The target is a NUDIX domain-containing protein from the Asgard group.

Target sequence: MIPNTIQVVVTGVIENARGEVLLIKRNKKSIPPNCWEDPGGKLEQSEKPEEGLLREIAEETGIKEITIIKPLTVFHDYLEGEKKKEKEFVGIAYWCKTTTKKVKLTTEHSDYQWVTPEQAIDIVNHPAVKEYLKIMIQEKQLEKKIDLLTYEKERRKND

Starting binder: SEVRIIALRLPGSSGSEPTLVEVPDLPVKLYLFLEEEDGRPVVSVLAIRRDPDDGRLRGITLDFPSPIRPEDLTEEEVVAFVRREVIPAIRRQ

Predicted starting complex, target first:
């Protein structure tokens, strides 16, 4: 009996200083072809999830200046939409920030764009990606609300 | 400092995966990418470390002229390069 294995995939919703997120477009040879997605890939042996994430981002986009903010969600899916045991994975999606705008793609991706998270939801093809983009938007709104409350407390203290 | 080669990956016909190196004493994880800048080979290092100010994990880039032709990369040459060039540069950060 061969034990079943489940791959671990890590993905990054990478936000720039303008609040836009990076999408990359899979090339026409991919399955499915020409889809927009956030960067990511398979975790390798001896890698912690965050380390593998930074490596995959660097490999796919050339971006090495990344701060990992927090995980967004854990999800289950199949690579390429093929429900086969060798395609099965558990995914971890992260919220990341970068200060660089330079993107250098490999031949696996044909294009990239920086868009608002709301625009990204309409552009990406995969339902799981749409869902963790929504989670990111909620997290950003919560962070903004906390910042406003903290500012109001500090202002009152100085009055 | 101890330098551990976790995966030695040569740039080649099958893919462009980086060499994974650990330096436990810093501590830092290093991914060494062989890249090209203006027609010249460059070793671009992704250095992964925890920022002491906020505790968040960050990747930063350090770029070096490649002292080694890609076909000549050995574990020993990578270790020597990391000790001679990369570790001092990280310590200056």
């Amino acid at each position: 009996m061969i034990p079943n294995t489940i791959q671990v995939v890590v993905t990054g919703v990478i936000e720039n200083a303008r609040g836009e997120v990076l999408l990359i477009k899979r090339n026409k040879k991919s399955i499915p072809p020409n889809c927009w997605e956030d960067p990511g890939g398979k975790l390798e042996q001896s890698e912690k999830p965050e380390e593998g994430l930074l490596r995959e981002i660097a490999e796919e986009t050339g971006i090495k200046e990344i701060t990992i903010i927090k995980p967004l969600t854990v999800f289950h899916d199949y690579l390429e939409g093929e429900k086969k045991k060798e395609k099965e994975f558990v995914g971890i999606a992260y919220w990341c920030k970068t200060t660089t705008k330079k993107v250098k793609l490999t031949t696996e991706h044909s294009d990239y764009q920086w868009v608002t998270p709301e625009q990204a939801i309409d552009i990406v093809n995969h339902p799981a990606v749409k869902e963790y983009l929504k989670i990111m938007i909620q997290e950003k709104q919560l962070e903004k609300k906390i910042d406003l409350l903290t500012y109001e407390k500090e202002r009152r203290k100085n009055d | 400092s101890e330098v551990r080669i976790i995966a030695l990956r040569l740039p080649g016909s099958s893919g462009s995966e980086p060499t994974l190196v650990e330096v436990p004493d810093l501590p830092v994880k290093l991914y060494l990418f062989l890249e090209e800048e203006d027609g010249r080979p460059v070793v671009s290092v992704l250095a992964i470390r925890r920022d002491p100010d906020d505790g968040r994990l960050r990747g930063i880039t350090l770029d070096f002229p490649s002292p080694i032709r890609p076909e000549d990369l050995t574990e020993e040459e990578v270790v020597a390069f990391v000790r001679r060039e990369v570790i001092p540069a990280i310590r200056r950060q």

All structures and binding outcomes here are computed estimates, and none has been measured.

## Design 1

Binder Tyr31 hydrogen-bonds to target Glu47 and rests against Arg55, while binder Ile60 grazes target Lys64 and Glu65. Does Y31L/I60V push affinity up or down from the parent sequence, initially the starting binder?

Prediction: Far down, with no reliable bound structure. Leucine cannot make tyrosine's hydrogen bond, though I60V may share the blame.

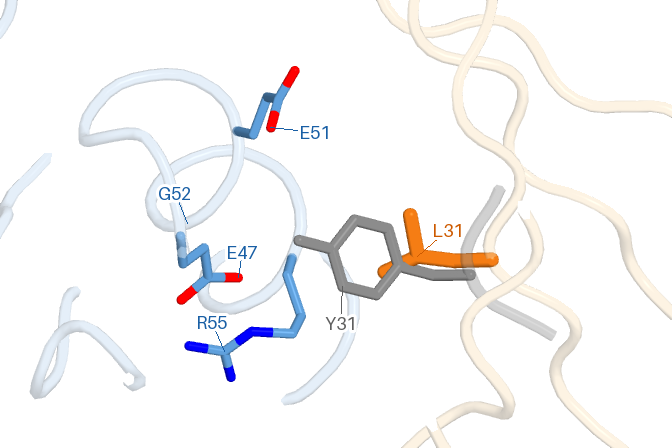
Y31L near target Glu47, Glu51 and Arg55, with the old side chain gray, the new one orange and target residues blue. Dashes in these pictures mark polar contacts in a single prediction; the text counts only contacts that most of the models share.

## Design 2

Binder Glu17 lies in a loop near the like-charged target Glu44, and binder Ile60 is marginal to the interface. Does binding get worse or better with E17P/I60V?

Prediction: Much worse, most likely, and the binding mode is uncertain. Proline removes a repulsion but may constrain the loop. I60V, common to both designs so far, is also suspect.

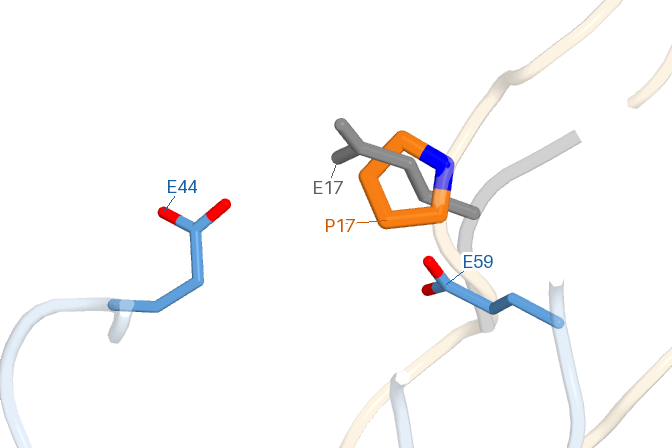
E17P with target Glu44 and Glu59.

## Design 3

Binder Arg9 forms a salt bridge with target Glu44, and binder Arg58 packs against and hydrogen-bonds to target Thr67. Would R9K/R58N tighten or loosen the grip?

Prediction: Loosen it, leaving no dependable model of the complex. Lysine keeps its side's positive charge, whereas asparagine may be too short to reach over target Thr67.

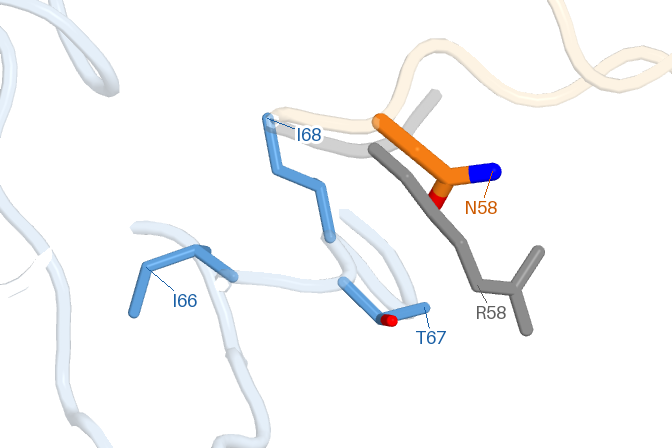
R58N with target Ile66, Thr67 and Ile68.

## Design 4

Binder Ile6 just brushes target Ser46, and binder Leu46 lies against target Leu54 and Lys64. Should I6S/L46K bind worse than the parent sequence?

Prediction: Yes, far worse, with no clear placement on the target. The new lysine may repel target Lys64, and serine could destabilize the binder's first strand.

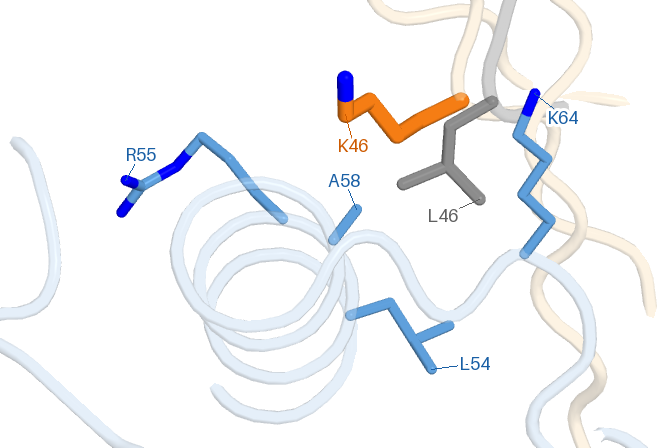
L46K with target Leu54, Arg55, Ala58 and Lys64.

## Design 5

Binder Lys29 and Glu35 form salt bridges with target Glu51 and Lys64, respectively. What does K29F/E35D do to the strength of the complex?

Prediction: Weakens it greatly, and no trustworthy arrangement emerges. Phenylalanine gives up one charge pair, and the shorter aspartate may strain the other.

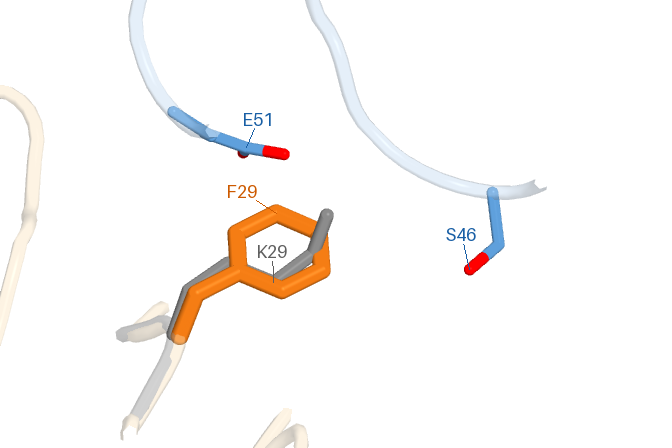
K29F, overlaid on the parent complex, with target Ser46 and Glu51.

## Design 6

Binder Glu17 sits near target Glu44. Binder Thr61 packs against target Lys64 and Glu65, with a backbone hydrogen bond to the latter. Does E17Q/T61D move affinity up or down?

Prediction: Far up, making this the new parent sequence. Gln17 has no lasting target contact, and Asp61 lies against target Lys64. Backbone hydrogen bonds appear from binder Ile60 to target Lys64 and from binder Glu36 to target Lys104, while binder Arg9 loses its salt bridge and Pro18 its packing. Removing a repulsion and placing an acid beside a lysine could both help, but their effects cannot be separated.

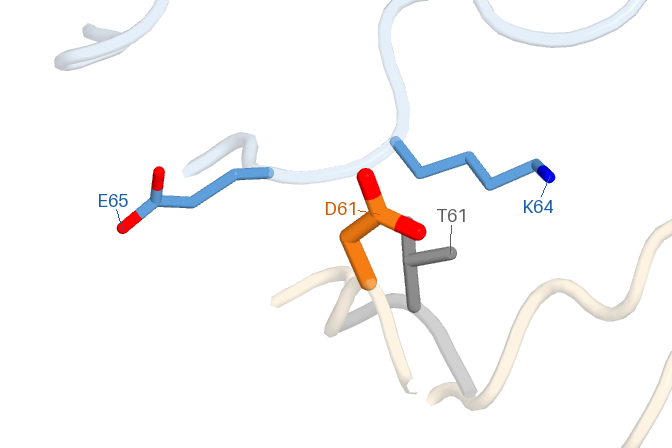
T61D with target Lys64 and Glu65.

## Design 7

Binder Pro18 now only skims target Arg55 and Glu59, while binder Leu46 still meets target Leu54 and Lys64. Is binding worse or better with P18L/L46I?

Prediction: Most likely much worse, without a credible bound structure. Isoleucine branches nearer the backbone and may fit poorly, or losing proline may loosen the loop.

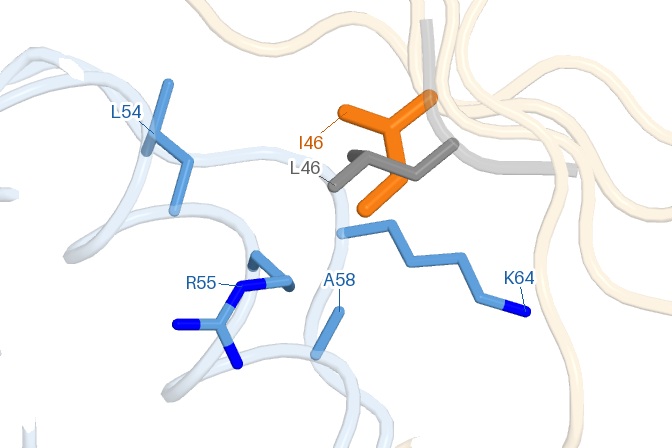
L46I with target Leu54, Arg55, Ala58 and Lys64.

## Design 8

Binder Arg56 lies across target Thr67 and Ile69, and binder Asp61 against target Lys64. Would R56W/D61W tighten or loosen the hold?

Prediction: Loosen it sharply, leaving the binder's position unresolved. Two bulky rings may crowd the strand, and the acid beside target Lys64 is gone.

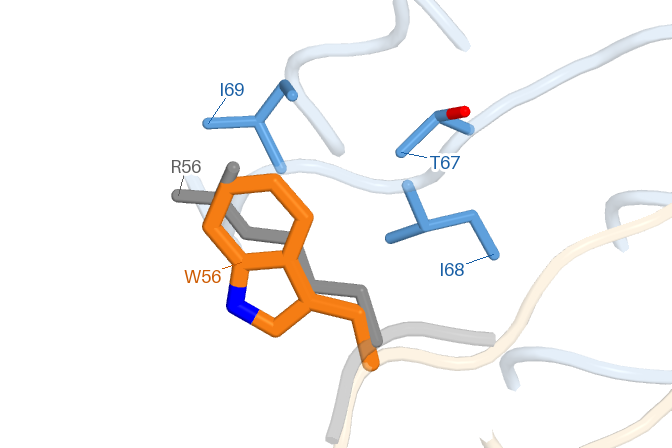
R56W, overlaid on the parent complex, with target Thr67, Ile68 and Ile69.

## Design 9

Binder Glu37 makes slight contact with target Lys104, and binder Gly59 pairs backbone to backbone with target Ile66. Should E37A/G59D bind worse than the parent sequence?

Prediction: Yes, much worse, with no convincing complex. The strands may meet too closely at position 59 to admit aspartate, although E37A is not tested alone.

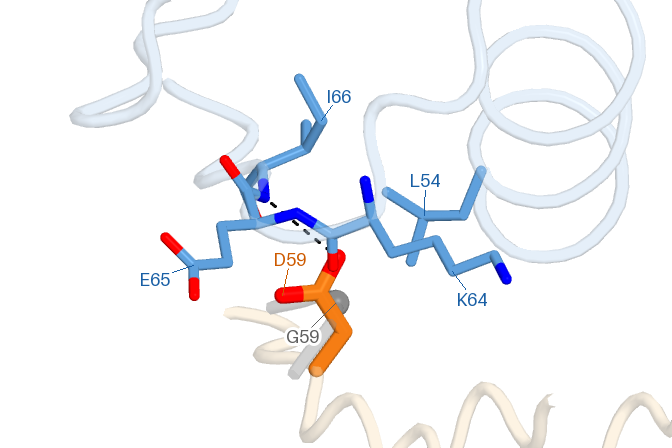
G59D with target Leu54, Lys64, Glu65 and Ile66.

## Design 10

Binder Glu37 borders target Lys104, and binder Leu46 contacts target Leu54 and Lys64. How does E37R/L46K affect the strength of the complex?

Prediction: Weakens it severely, and the binding mode is unclear. Each substitution puts positive charge near a target lysine, so repulsion is plausible.

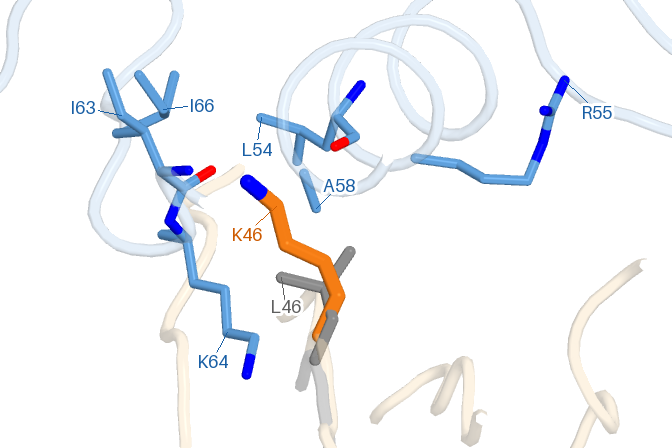
L46K, overlaid on the parent complex, with target Leu54, Arg55, Ala58 and Lys64.

## Design 11

Binder Phe33 rests on target Arg55, Ala58 and Glu59. Binder Leu57 touches target Glu50, Glu51 and Leu54 and pairs through its backbone with Ile68. Does F33Y/L57I send affinity up or down?

Prediction: Up, and this becomes the parent sequence. Tyr33 packs on and hydrogen-bonds to target Glu59. Ile57 keeps the backbone pairing and lies against target Glu50 and Ile68. The backbone bonds from binder Glu36 and Ile60 disappear. The added hydroxyl and isoleucine's preference for strands may each contribute.

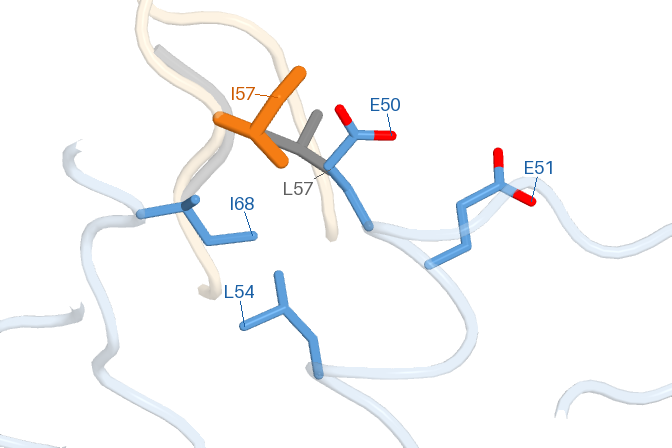
L57I with target Glu50, Glu51, Leu54 and Ile68.

## Design 12

Binder Leu46 sits against target Leu54 and Lys64, and binder Arg56 against target Thr67 and Ile69. Does binding get worse or better with L46F/R56K?

Prediction: Worse, most likely. Phe46 adds contact with target Ala58, but Lys56 no longer reaches target Ile69. Binder Ile60 and Asp61 gain backbone hydrogen bonds, while binder Tyr31 loses its bond to target Glu47. The losses perhaps outweigh the gains.

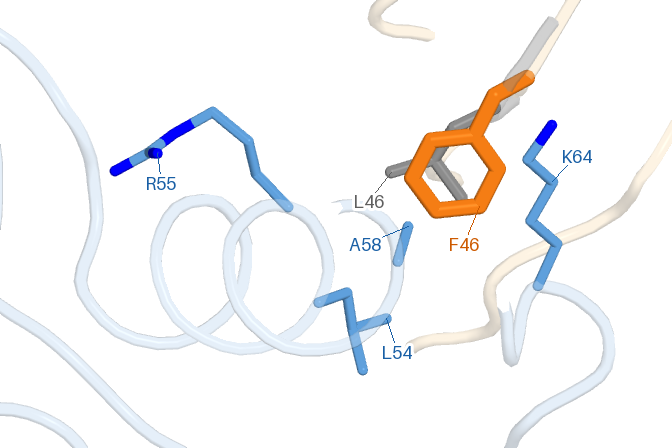
L46F with target Leu54, Arg55, Ala58 and Lys64.

## Design 13

Binder Leu46 covers target Leu54 and Lys64, while binder Asp54, in a loop, has no persistent target contact. Would L46S/D54P tighten or loosen the grip?

Prediction: Loosen it greatly, with no well-defined complex. Serine may leave a gap, and proline could distort the loop preceding the pairing strand.

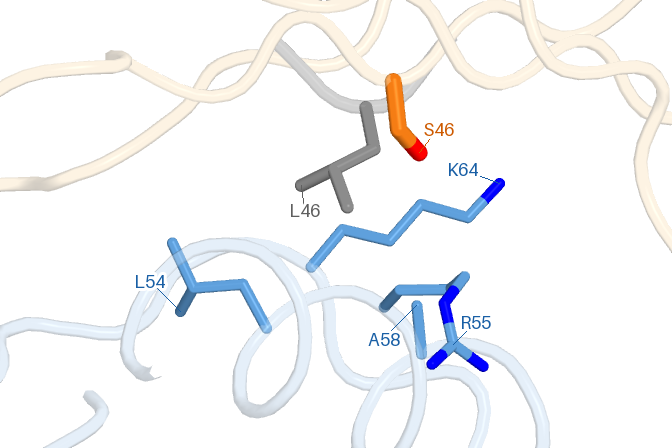
L46S with target Leu54, Arg55, Ala58 and Lys64.

## Design 14

Binder Arg58 hydrogen-bonds to target Thr67, and binder Asp61 touches target Lys64. Should R58P/D61E bind worse than the parent sequence?

Prediction: Yes, far worse, and the binder cannot be placed reliably. Glutamate preserves the charge, so the likelier cause is proline, which lacks a backbone NH and disrupts strands.

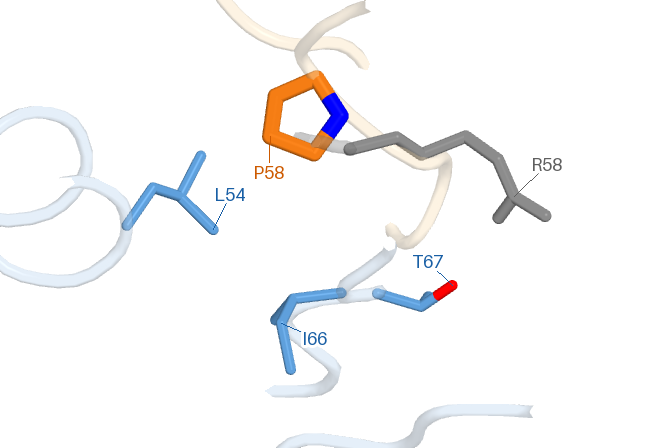
R58P with target Leu54, Ile66 and Thr67.

## Design 15

Binder Ser44 hydrogen-bonds to target Lys64, and binder Leu46 packs against target Lys64 and Leu54. What does S44Q/L46Q do to the strength of the complex?

Prediction: Nothing notable, so the parent sequence stays. Both glutamines lie against target Lys64, and Gln46 hydrogen-bonds to its backbone. Binder Tyr33 loses its bond to target Glu59 but, like binder Pro18, gains packing on target Arg55. Binder Lys29 nears the like-charged target Lys48. The gains may offset the losses, suggesting that position 46 need not be hydrophobic.

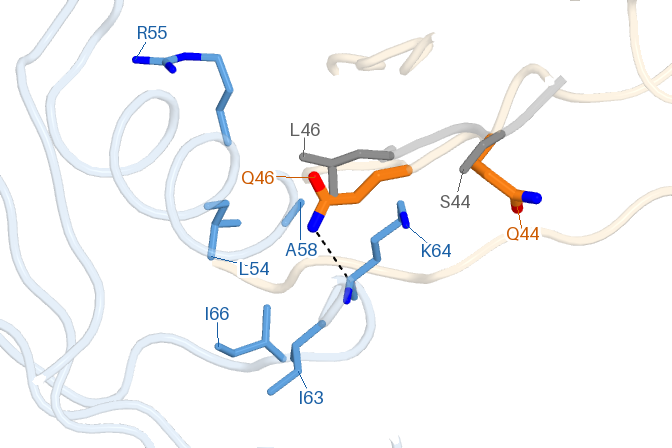
S44Q/L46Q with target Leu54, Ala58, Lys64 and Ile66.

## Design 16

Binder Ser44 hydrogen-bonds to target Lys64, while binder Ile57 contacts target Glu50 and pairs with Ile68. Does S44A/I57T push affinity up or down?

Prediction: Neither direction, it seems, and neither substitution is kept. Ala44 scarcely reaches target Lys64. Thr57, branched like isoleucine, retains the packing and pairing and adds a hydrogen bond to target Glu50, possibly replacing the one lost.

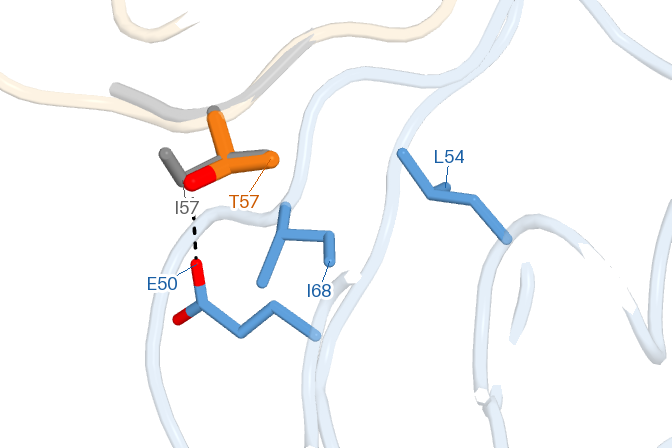
I57T with target Glu50, Leu54 and Ile68.

## What the predictions favor

The best is Design 11, carrying E17Q/F33Y/L57I/T61D. It has a confidently modelled interface and is predicted to bind far better than the starting binder.

Final binder: SEVRIIALRLPGSSGSQPTLVEVPDLPVKLYLYLEEEDGRPVVSVLAIRRDPDDGRIRGIDLDFPSPIRPEDLTEEEVVAFVRREVIPAIRRQ

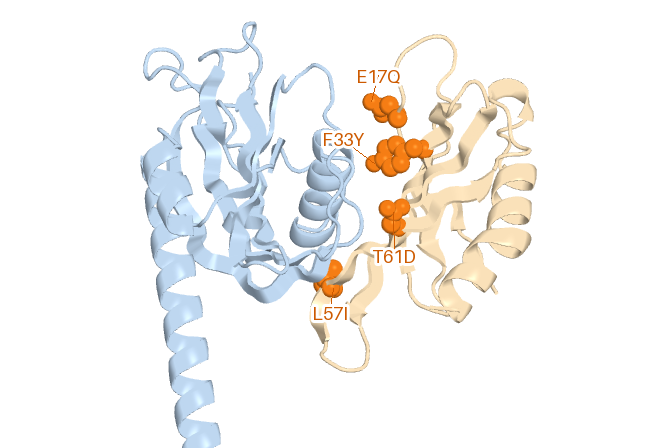
The final complex, with the target pale blue, the binder pale orange and substituted side chains as orange spheres.

The predictions favor a binder strand paired with target Ile66 and Ile68. Along it, they favor arginines at 56 and 58 over target Thr67, isoleucine or perhaps threonine at 57, glycine at 59 and aspartate at 61 beside target Lys64.

Against the target helix, the favored binder residues are Lys29 for Glu51, Tyr31 for Arg55 and nearby Glu47, Tyr33 for Glu59, and Leu46 and Ile48 for Leu54. Position 46 also accepts glutamine, at least alongside Gln44, whereas position 44 seems fairly tolerant. Neutral glutamine appears suitable at 17.

The predictions argue against proline or bulky rings in the pairing strand, positive charge near the target's lysines, and losing the polar contacts to its glutamates. Because substitutions come in pairs throughout, each single-position preference remains an inference.